The target is the ribonuclease VapC from Actinomycetota, a member of the toxin family of bacterial VapBC toxin-antitoxin systems.

Target sequence: MNDYVIDASALVLALAGKTKAADRLRARLPGMRRHAPHLIDAEVGNVLRRHELAGLISTREAETAVRVASLLIDDRYPHVGILARRAWTLRHAMTFYDALYVALASNLDIPLLTGDARLSRAPGLICQAELV

The starting design, a 70-residue minibinder: SKSEELSDLFDDLLTRGRAAAKAGSEKEVAEAANLLVDWRPIFEHLDPEREYAKEIEEAKKEFAEELGKN

In silico complex, binder last:
């Protein structure tokens, strides 16, 4: 069992991606335990909303994907308190949203799984990052 | 439970595909079928006791047969 912090970009790739990378990510899900701050649910919803508005997925696909996304997170963490304070120290190197995922991965001593190449290369990372 | 919620979601996709096939909508049938195929590993991961691969193959045949009636 491989533990990862997963962000919205990776989760949406699994749910809505049509690439070989998305196929490979979906095949990896059984061997993975996924961790995220509670913020994940709002971020995924917002990304899927944008996909729908851009015509990349239908209304029904978006509705179903939002429901499935919530089932794919094994452990959720409050993003206040210690996590927020750790993330705040990273605010000059990345967005606060990204910092919450990075801080969580660092606190748990597990890698971050992300679809965002810039985040995976970001200066100031305090965790291992794997680009999908 | 996660398996009950997932089973309901899968059944909703099947119902959507059947309705689309009966209505003669090739586009909506393709959308339902593609989601079933793409998400099969997710279904199998979250609910390993249900035979999703078999049900998806059967559903695709059913959709095609029903679509052909229109």
């Amino acid at each position: 069992m491989n533990d990862y912090v997963i962000d919205a970009s990776a989760l949406v790739l699994a749910l809505a991606g049509k690439t070989k990378a998305a196929d490979r990510l979906r095949a990896r899900l059984p061997g993975m335990r996924r961790h995220a701050p509670h913020l994940i649910d709002a971020e995924v919803g917002n990304v899927l909303r944008r996909h729908e508005l851009a015509g990349l997925i239908s209304t029904r696909e978006a509705e179903t994907a939002v429901r499935v996304a919530s089932l794919l997170i094994d452990d959720r963490y409050p993003h206040v308190g210690i996590l927020a304070r750790r993330a705040w120290t990273l605010r000059h190197a990345m967005t606060f949203y990204d910092a919450l995922y990075v801080a969580l991965a660092s606190n748990l001593d597990i890698p971050l799984l992300t679809g965002d190449a810039r985040l995976s290369r970001a200066p100031g990372l305090i965790c291992q990052a794997e680009l999908v | 439970s996660k398996s009950e919620e997932l089973s309901d979601l899968f059944d909703d996709l099947l119902t959507r595909g059947r309705a689309a096939a009966k209505a003669g909508s090739e586009k909506e049938v393709a959308e339902a079928a593609n989601l079933l195929v793409d998400w099969r590993p997710i279904f199998e991961h979250l609910d390993p006791e249900r035979e999703y691969a078999k049900e998806i193959e059967e559903a695709k045949k059913e959709f095609a047969e029903e679509l052909g009636k229109n």

The site on the target is mostly helical. It combines nonpolar residues (L15, L29, V68, L71, L72) with T64 and several charged ones, including R26, R60, E61 and R67. All structures and binding outcomes here come from computation, and none has been measured.

## Round 1: position 39

The first substitution is W to Y at position 39, in the binder's second helix. W39 hydrogen-bonds to the target's L15 backbone and rests against L15, T64, A65 and V68. Computed binding goes up sharply, and Y39 is carried forward. Tyrosine keeps all these contacts except A65, so its smaller ring may simply fit better. Elsewhere, binder E31 gains a hydrogen bond to target S58, while binder D38 loses a salt bridge to target K18.

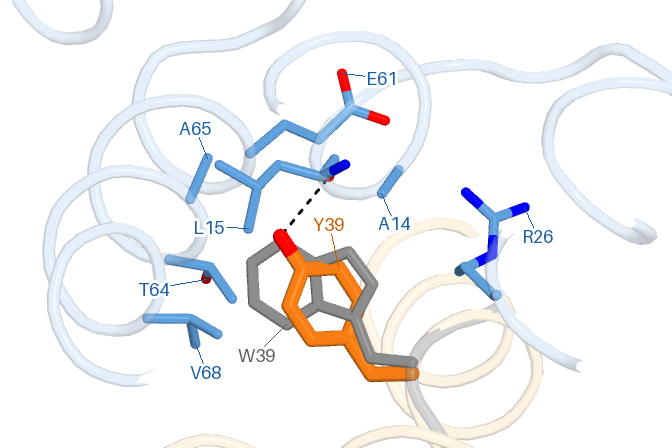
W to Y at position 39, old side chain gray and new orange, with target residues including L15, T64 and V68 in blue. Here and below, any dashes link polar atoms that lie close in one sampled model; only those that persist from model to model count as bonds in the text.

## Round 2: position 39

Y to G at position 39 removes the ring lying against target L15, T64 and V68. This is predicted to be severely damaging, so Y39 stays. No reliable bound arrangement emerges, but glycine presumably leaves a gap and loosens the helix.

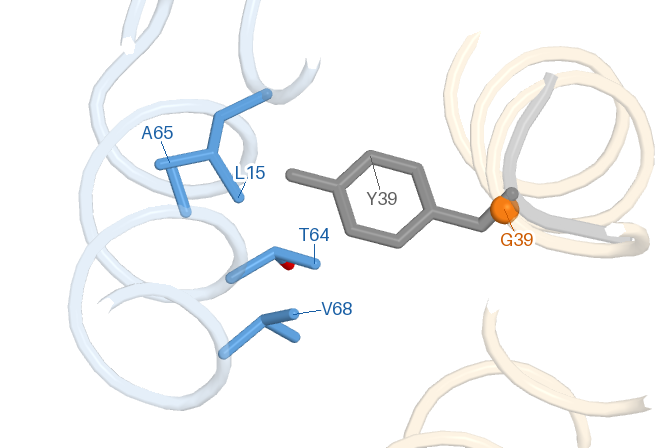
Y to G at position 39, overlaid on the earlier design's pose, with target L15, T64 and V68.

## Round 3: position 6

In the first helix, L to I at position 6 alters a residue touching target L71. The variant is predicted to bind more tightly and becomes the best design so far. I6 meets target V68 instead, suggesting that branching nearer the backbone suits this nonpolar surface.

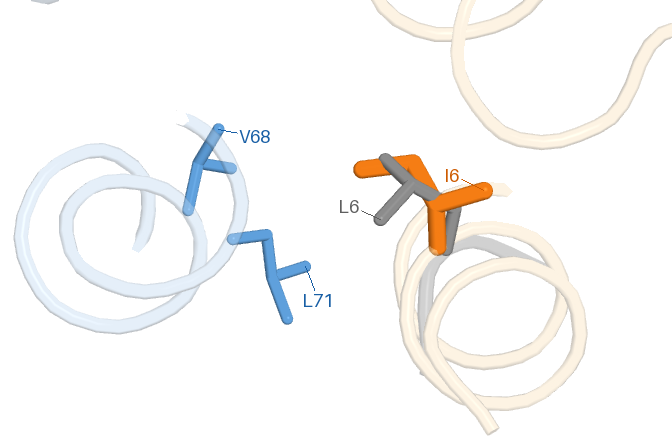
L to I at position 6, with target V68 and L71.

## Round 4: position 38

D to A at position 38 removes a negative charge near target D23, from a residue whose backbone hydrogen-bonds to target R26. Computed binding is essentially unchanged, and D38 stays. Alanine keeps the backbone bond, and the repulsion it relieves was probably minor.

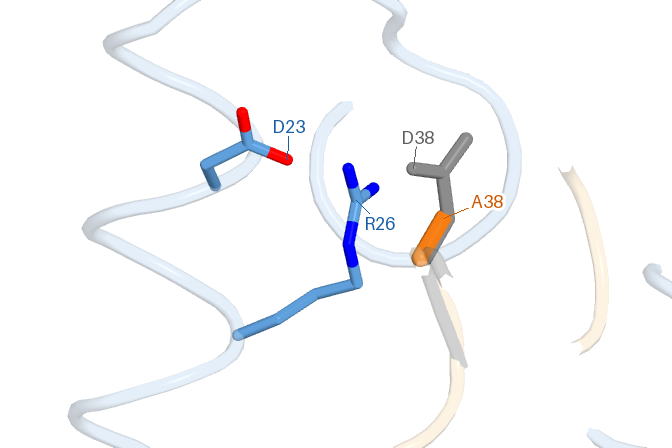
D to A at position 38, with target D23 and R26.

## Round 5: position 13

Next comes L to H at position 13, where the first-helix leucine only grazes target T64. The substitution is computed to be unfavorable and is dropped. Histidine hydrogen-bonds to T64 and touches target R60, but binder E31 loses its packing against R60, and binder L35 against target E61. The new bond may not repay that disturbance.

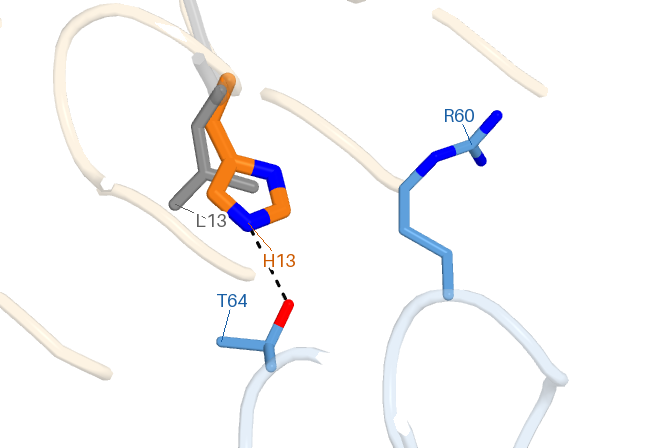
L to H at position 13, with target R60 and T64.

## Round 6: position 41

P to D at position 41 replaces a second-helix proline that leans on target R26. It is predicted to be tolerated, without benefit, so P41 remains. Aspartate touches both R26 and target A27, which suggests that the proline ring is dispensable here.

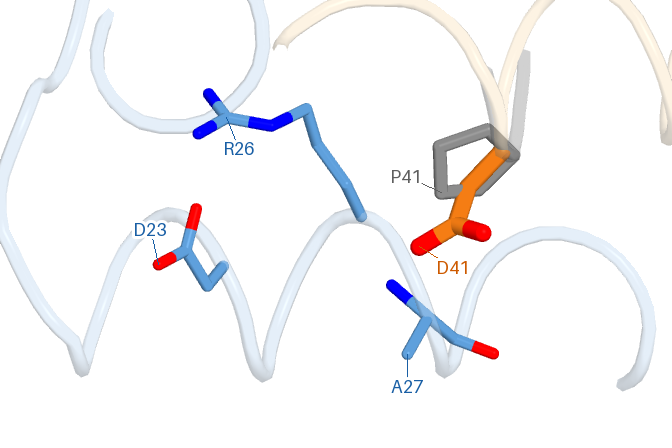
P to D at position 41, with target D23, R26 and A27.

## Round 7: position 31

Binder E31, in the second helix, hydrogen-bonds to target S58, lies against R60 and sits near the like-charged E61. With E to V at position 31, computed binding holds level, and E31 is retained. Valine keeps only the R60 contact, so losing the bond and shedding the repulsion may roughly cancel.

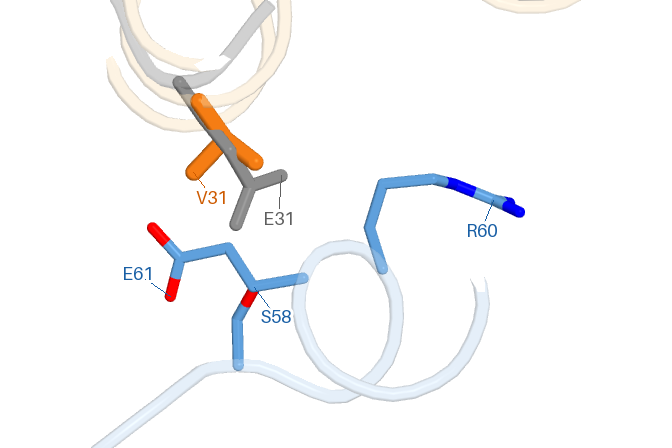
E to V at position 31, with target S58, R60 and E61.

## Round 8: position 2

K to F at position 2 replaces a first-helix lysine that touches target L71 and hydrogen-bonds to its backbone. The variant is predicted to bind far more weakly and is set aside. Its placement on the target is too uncertain to read contacts from. Phenylalanine's side chain cannot donate a hydrogen bond, so an anchor may be lost.

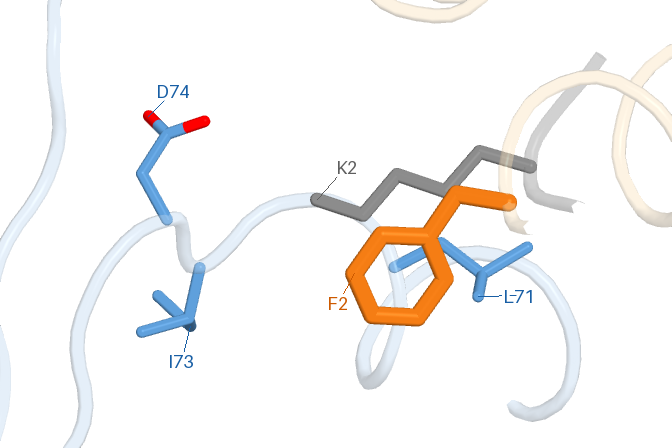
K to F at position 2, with target L71, I73 and D74.

## Round 9: position 9

L to Y at position 9 enlarges a first-helix residue nestled against target T64 and R67. Computed binding goes down steeply, and L9 stays. Tyrosine keeps both contacts and adds a hydrogen bond to T64, so the contacts do not explain the result. Its bulk may be hard to accommodate.

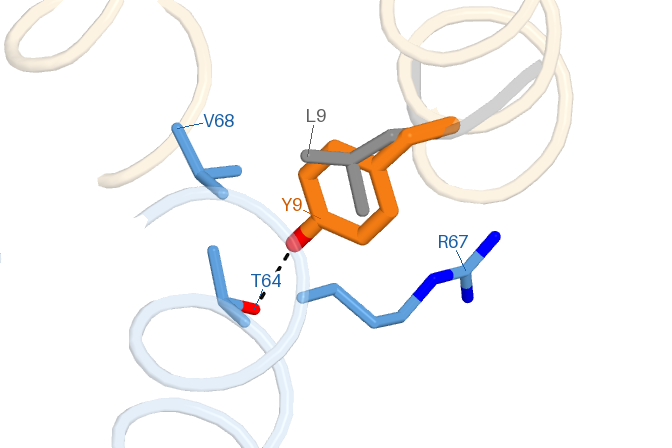
L to Y at position 9, with target T64, R67 and V68.

## Round 10: position 31

E to H at position 31 again replaces the glutamate beside target S58, R60 and E61. This is computed to be strongly unfavorable and is not kept. Histidine makes no lasting contact with the target. Unlike valine, it gives up R60 as well as S58, which may account for the difference.

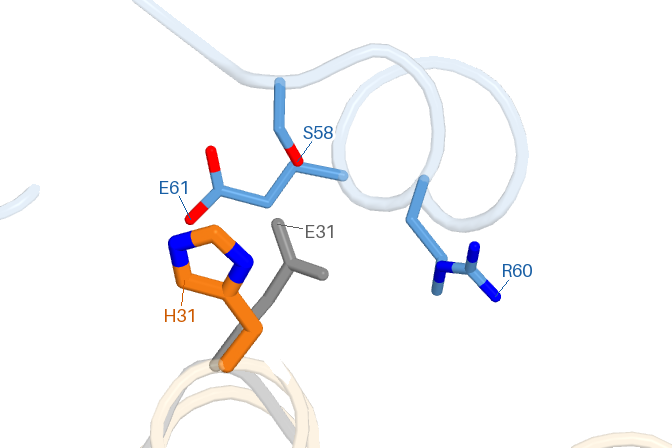
E to H at position 31, with target S58, R60 and E61.

## Round 11: position 39

Y to Q at position 39 puts a flexible amide where the ring meets target L15, T64 and V68. The change is predicted to be highly damaging, leaving Y39 in place. Glutamine preserves the hydrogen bond to the L15 backbone but packs only against T64. That bond alone appears insufficient without the ring's nonpolar surface.

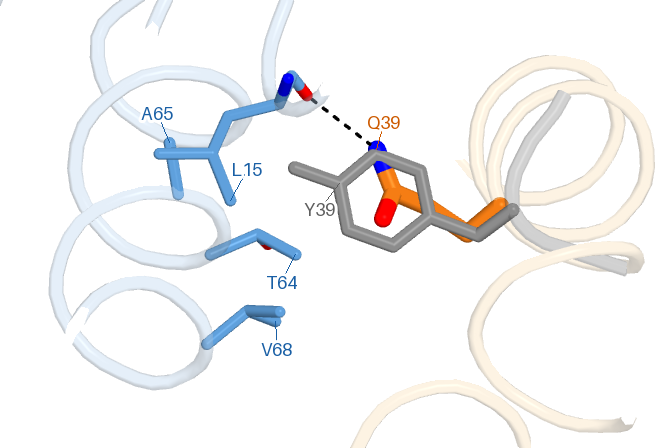
Y to Q at position 39, with target L15, T64 and V68.

## Round 12: position 16

R to A at position 16 shortens a first-helix arginine that touches target R60 and lies near the positive charges of both R60 and R67. It is predicted to be advantageous, and A16 joins the best design so far. Alanine still touches R60, and binder L13 and L35 now do too. Removing the repulsion probably lets R60 settle against the binder.

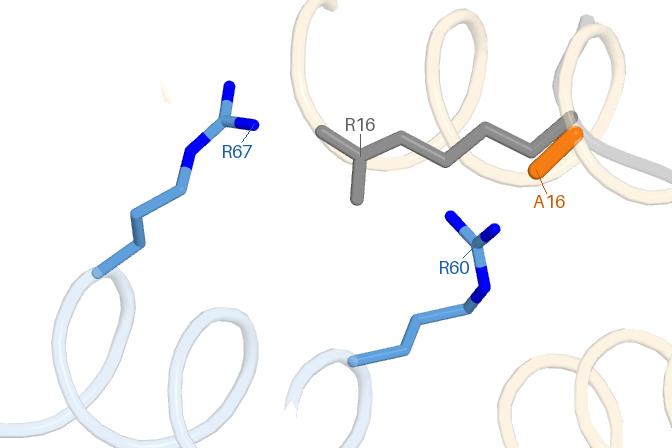
R to A at position 16, with target R60 and R67.

## Round 13: position 39

Y to R at position 39 brings a charge to the tyrosine's place among target L15, T64 and V68. The variant is predicted to bind more weakly, so Y39 is retained. Arginine keeps the bond to the L15 backbone, but loses the packing and sits near the positive target R26. Both effects plausibly contribute.

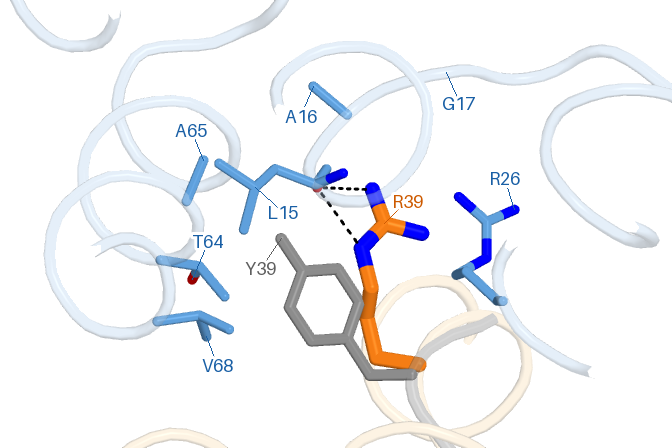
Y to R at position 39, with target L15, R26, T64 and V68.

## Round 14: position 5

E to I at position 5 makes a first-helix neighbor of target L71 nonpolar. Computed binding hardly moves, and E5 stays. Isoleucine makes the same contact, so glutamate's carbon chain may already supply what is useful here.

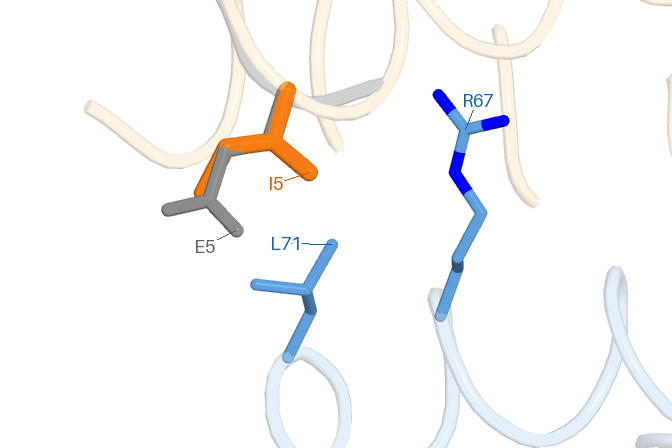
E to I at position 5, with target R67 and L71.

## Round 15: position 39

Y to W at position 39 restores the starting residue where tyrosine contacts target L15, T64 and V68. Computed binding goes down a long way, and Y39 remains. Tryptophan keeps the hydrogen bond and packing and adds target A65. However, binder I42 loses target V68 and L72, and binder A16 loses target R60, so the larger ring may hold other parts of the interface apart.

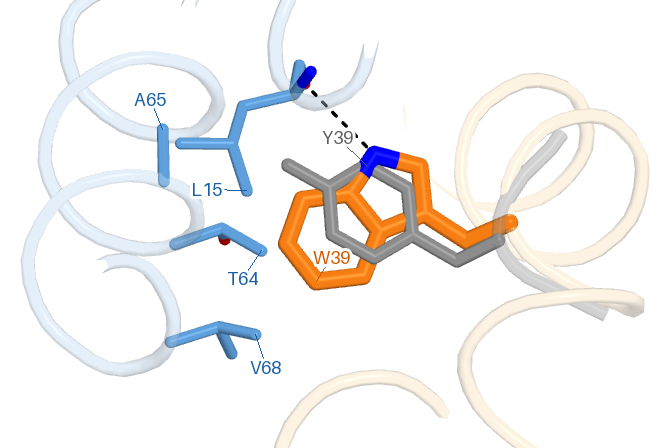
Y to W at position 39, with target L15, T64, A65 and V68.

## Round 16: position 31

E to D at position 31 shortens a glutamate that now forms a salt bridge with target R60, besides resting on it, bonding to S58 and lying near E61. The substitution is predicted to be tolerated but no better, so E31 stays. Aspartate loses the packing yet keeps the hydrogen bond and salt bridge, and binder E28 also pairs with R60, which may compensate.

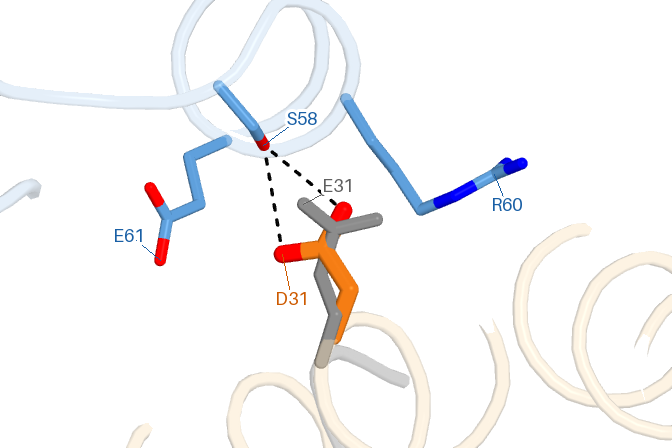
E to D at position 31, with target S58, R60 and E61.

## What this target wants

The best design overall carries W to Y at position 39, L to I at position 6 and R to A at position 16. It is predicted to bind far more tightly than the start, and its modelled interface is well defined.

Final sequence: SKSEEISDLFDDLLTAGRAAAKAGSEKEVAEAANLLVDYRPIFEHLDPEREYAKEIEEAKKEFAEELGKN

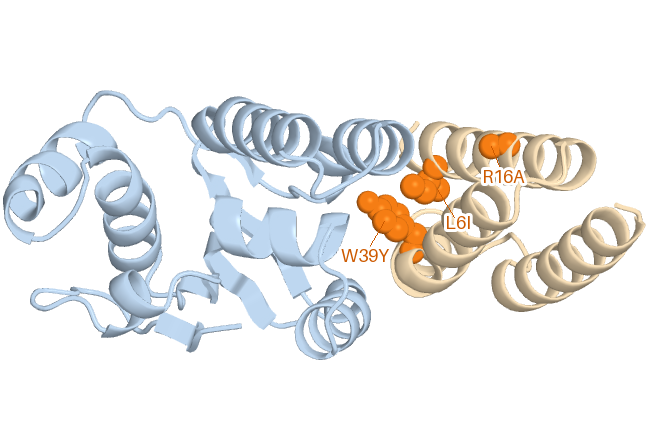
The final complex, with the target pale blue, the binder pale orange and the side chains that differ from the start as orange spheres.

The predictions favor nonpolar packing of the right size. At binder position 39, tyrosine both bonds to the target's L15 backbone and covers L15, T64 and V68, while glycine, glutamine, arginine and tryptophan all fare worse. Along the first helix, they favor isoleucine over leucine at 6, leucine over tyrosine at 9 and leucine over histidine at 13. At position 2 they prefer lysine, bonded to the target's L71 backbone, to phenylalanine.

Near target R60 and R67, they favor a small neutral residue over arginine at position 16. Position 31 appears to need contact with R60, which glutamate, aspartate and valine provide and histidine does not. Positions 5, 38 and 41 each accept the one alternative tried. Binder D12, L35, I42, H45 and L46 also line the modelled interface, but their preferences are untested. Overall, the predictions argue against positive charge beside the target's arginines, and against extra bulk at positions 9 and 39 even when it adds a contact.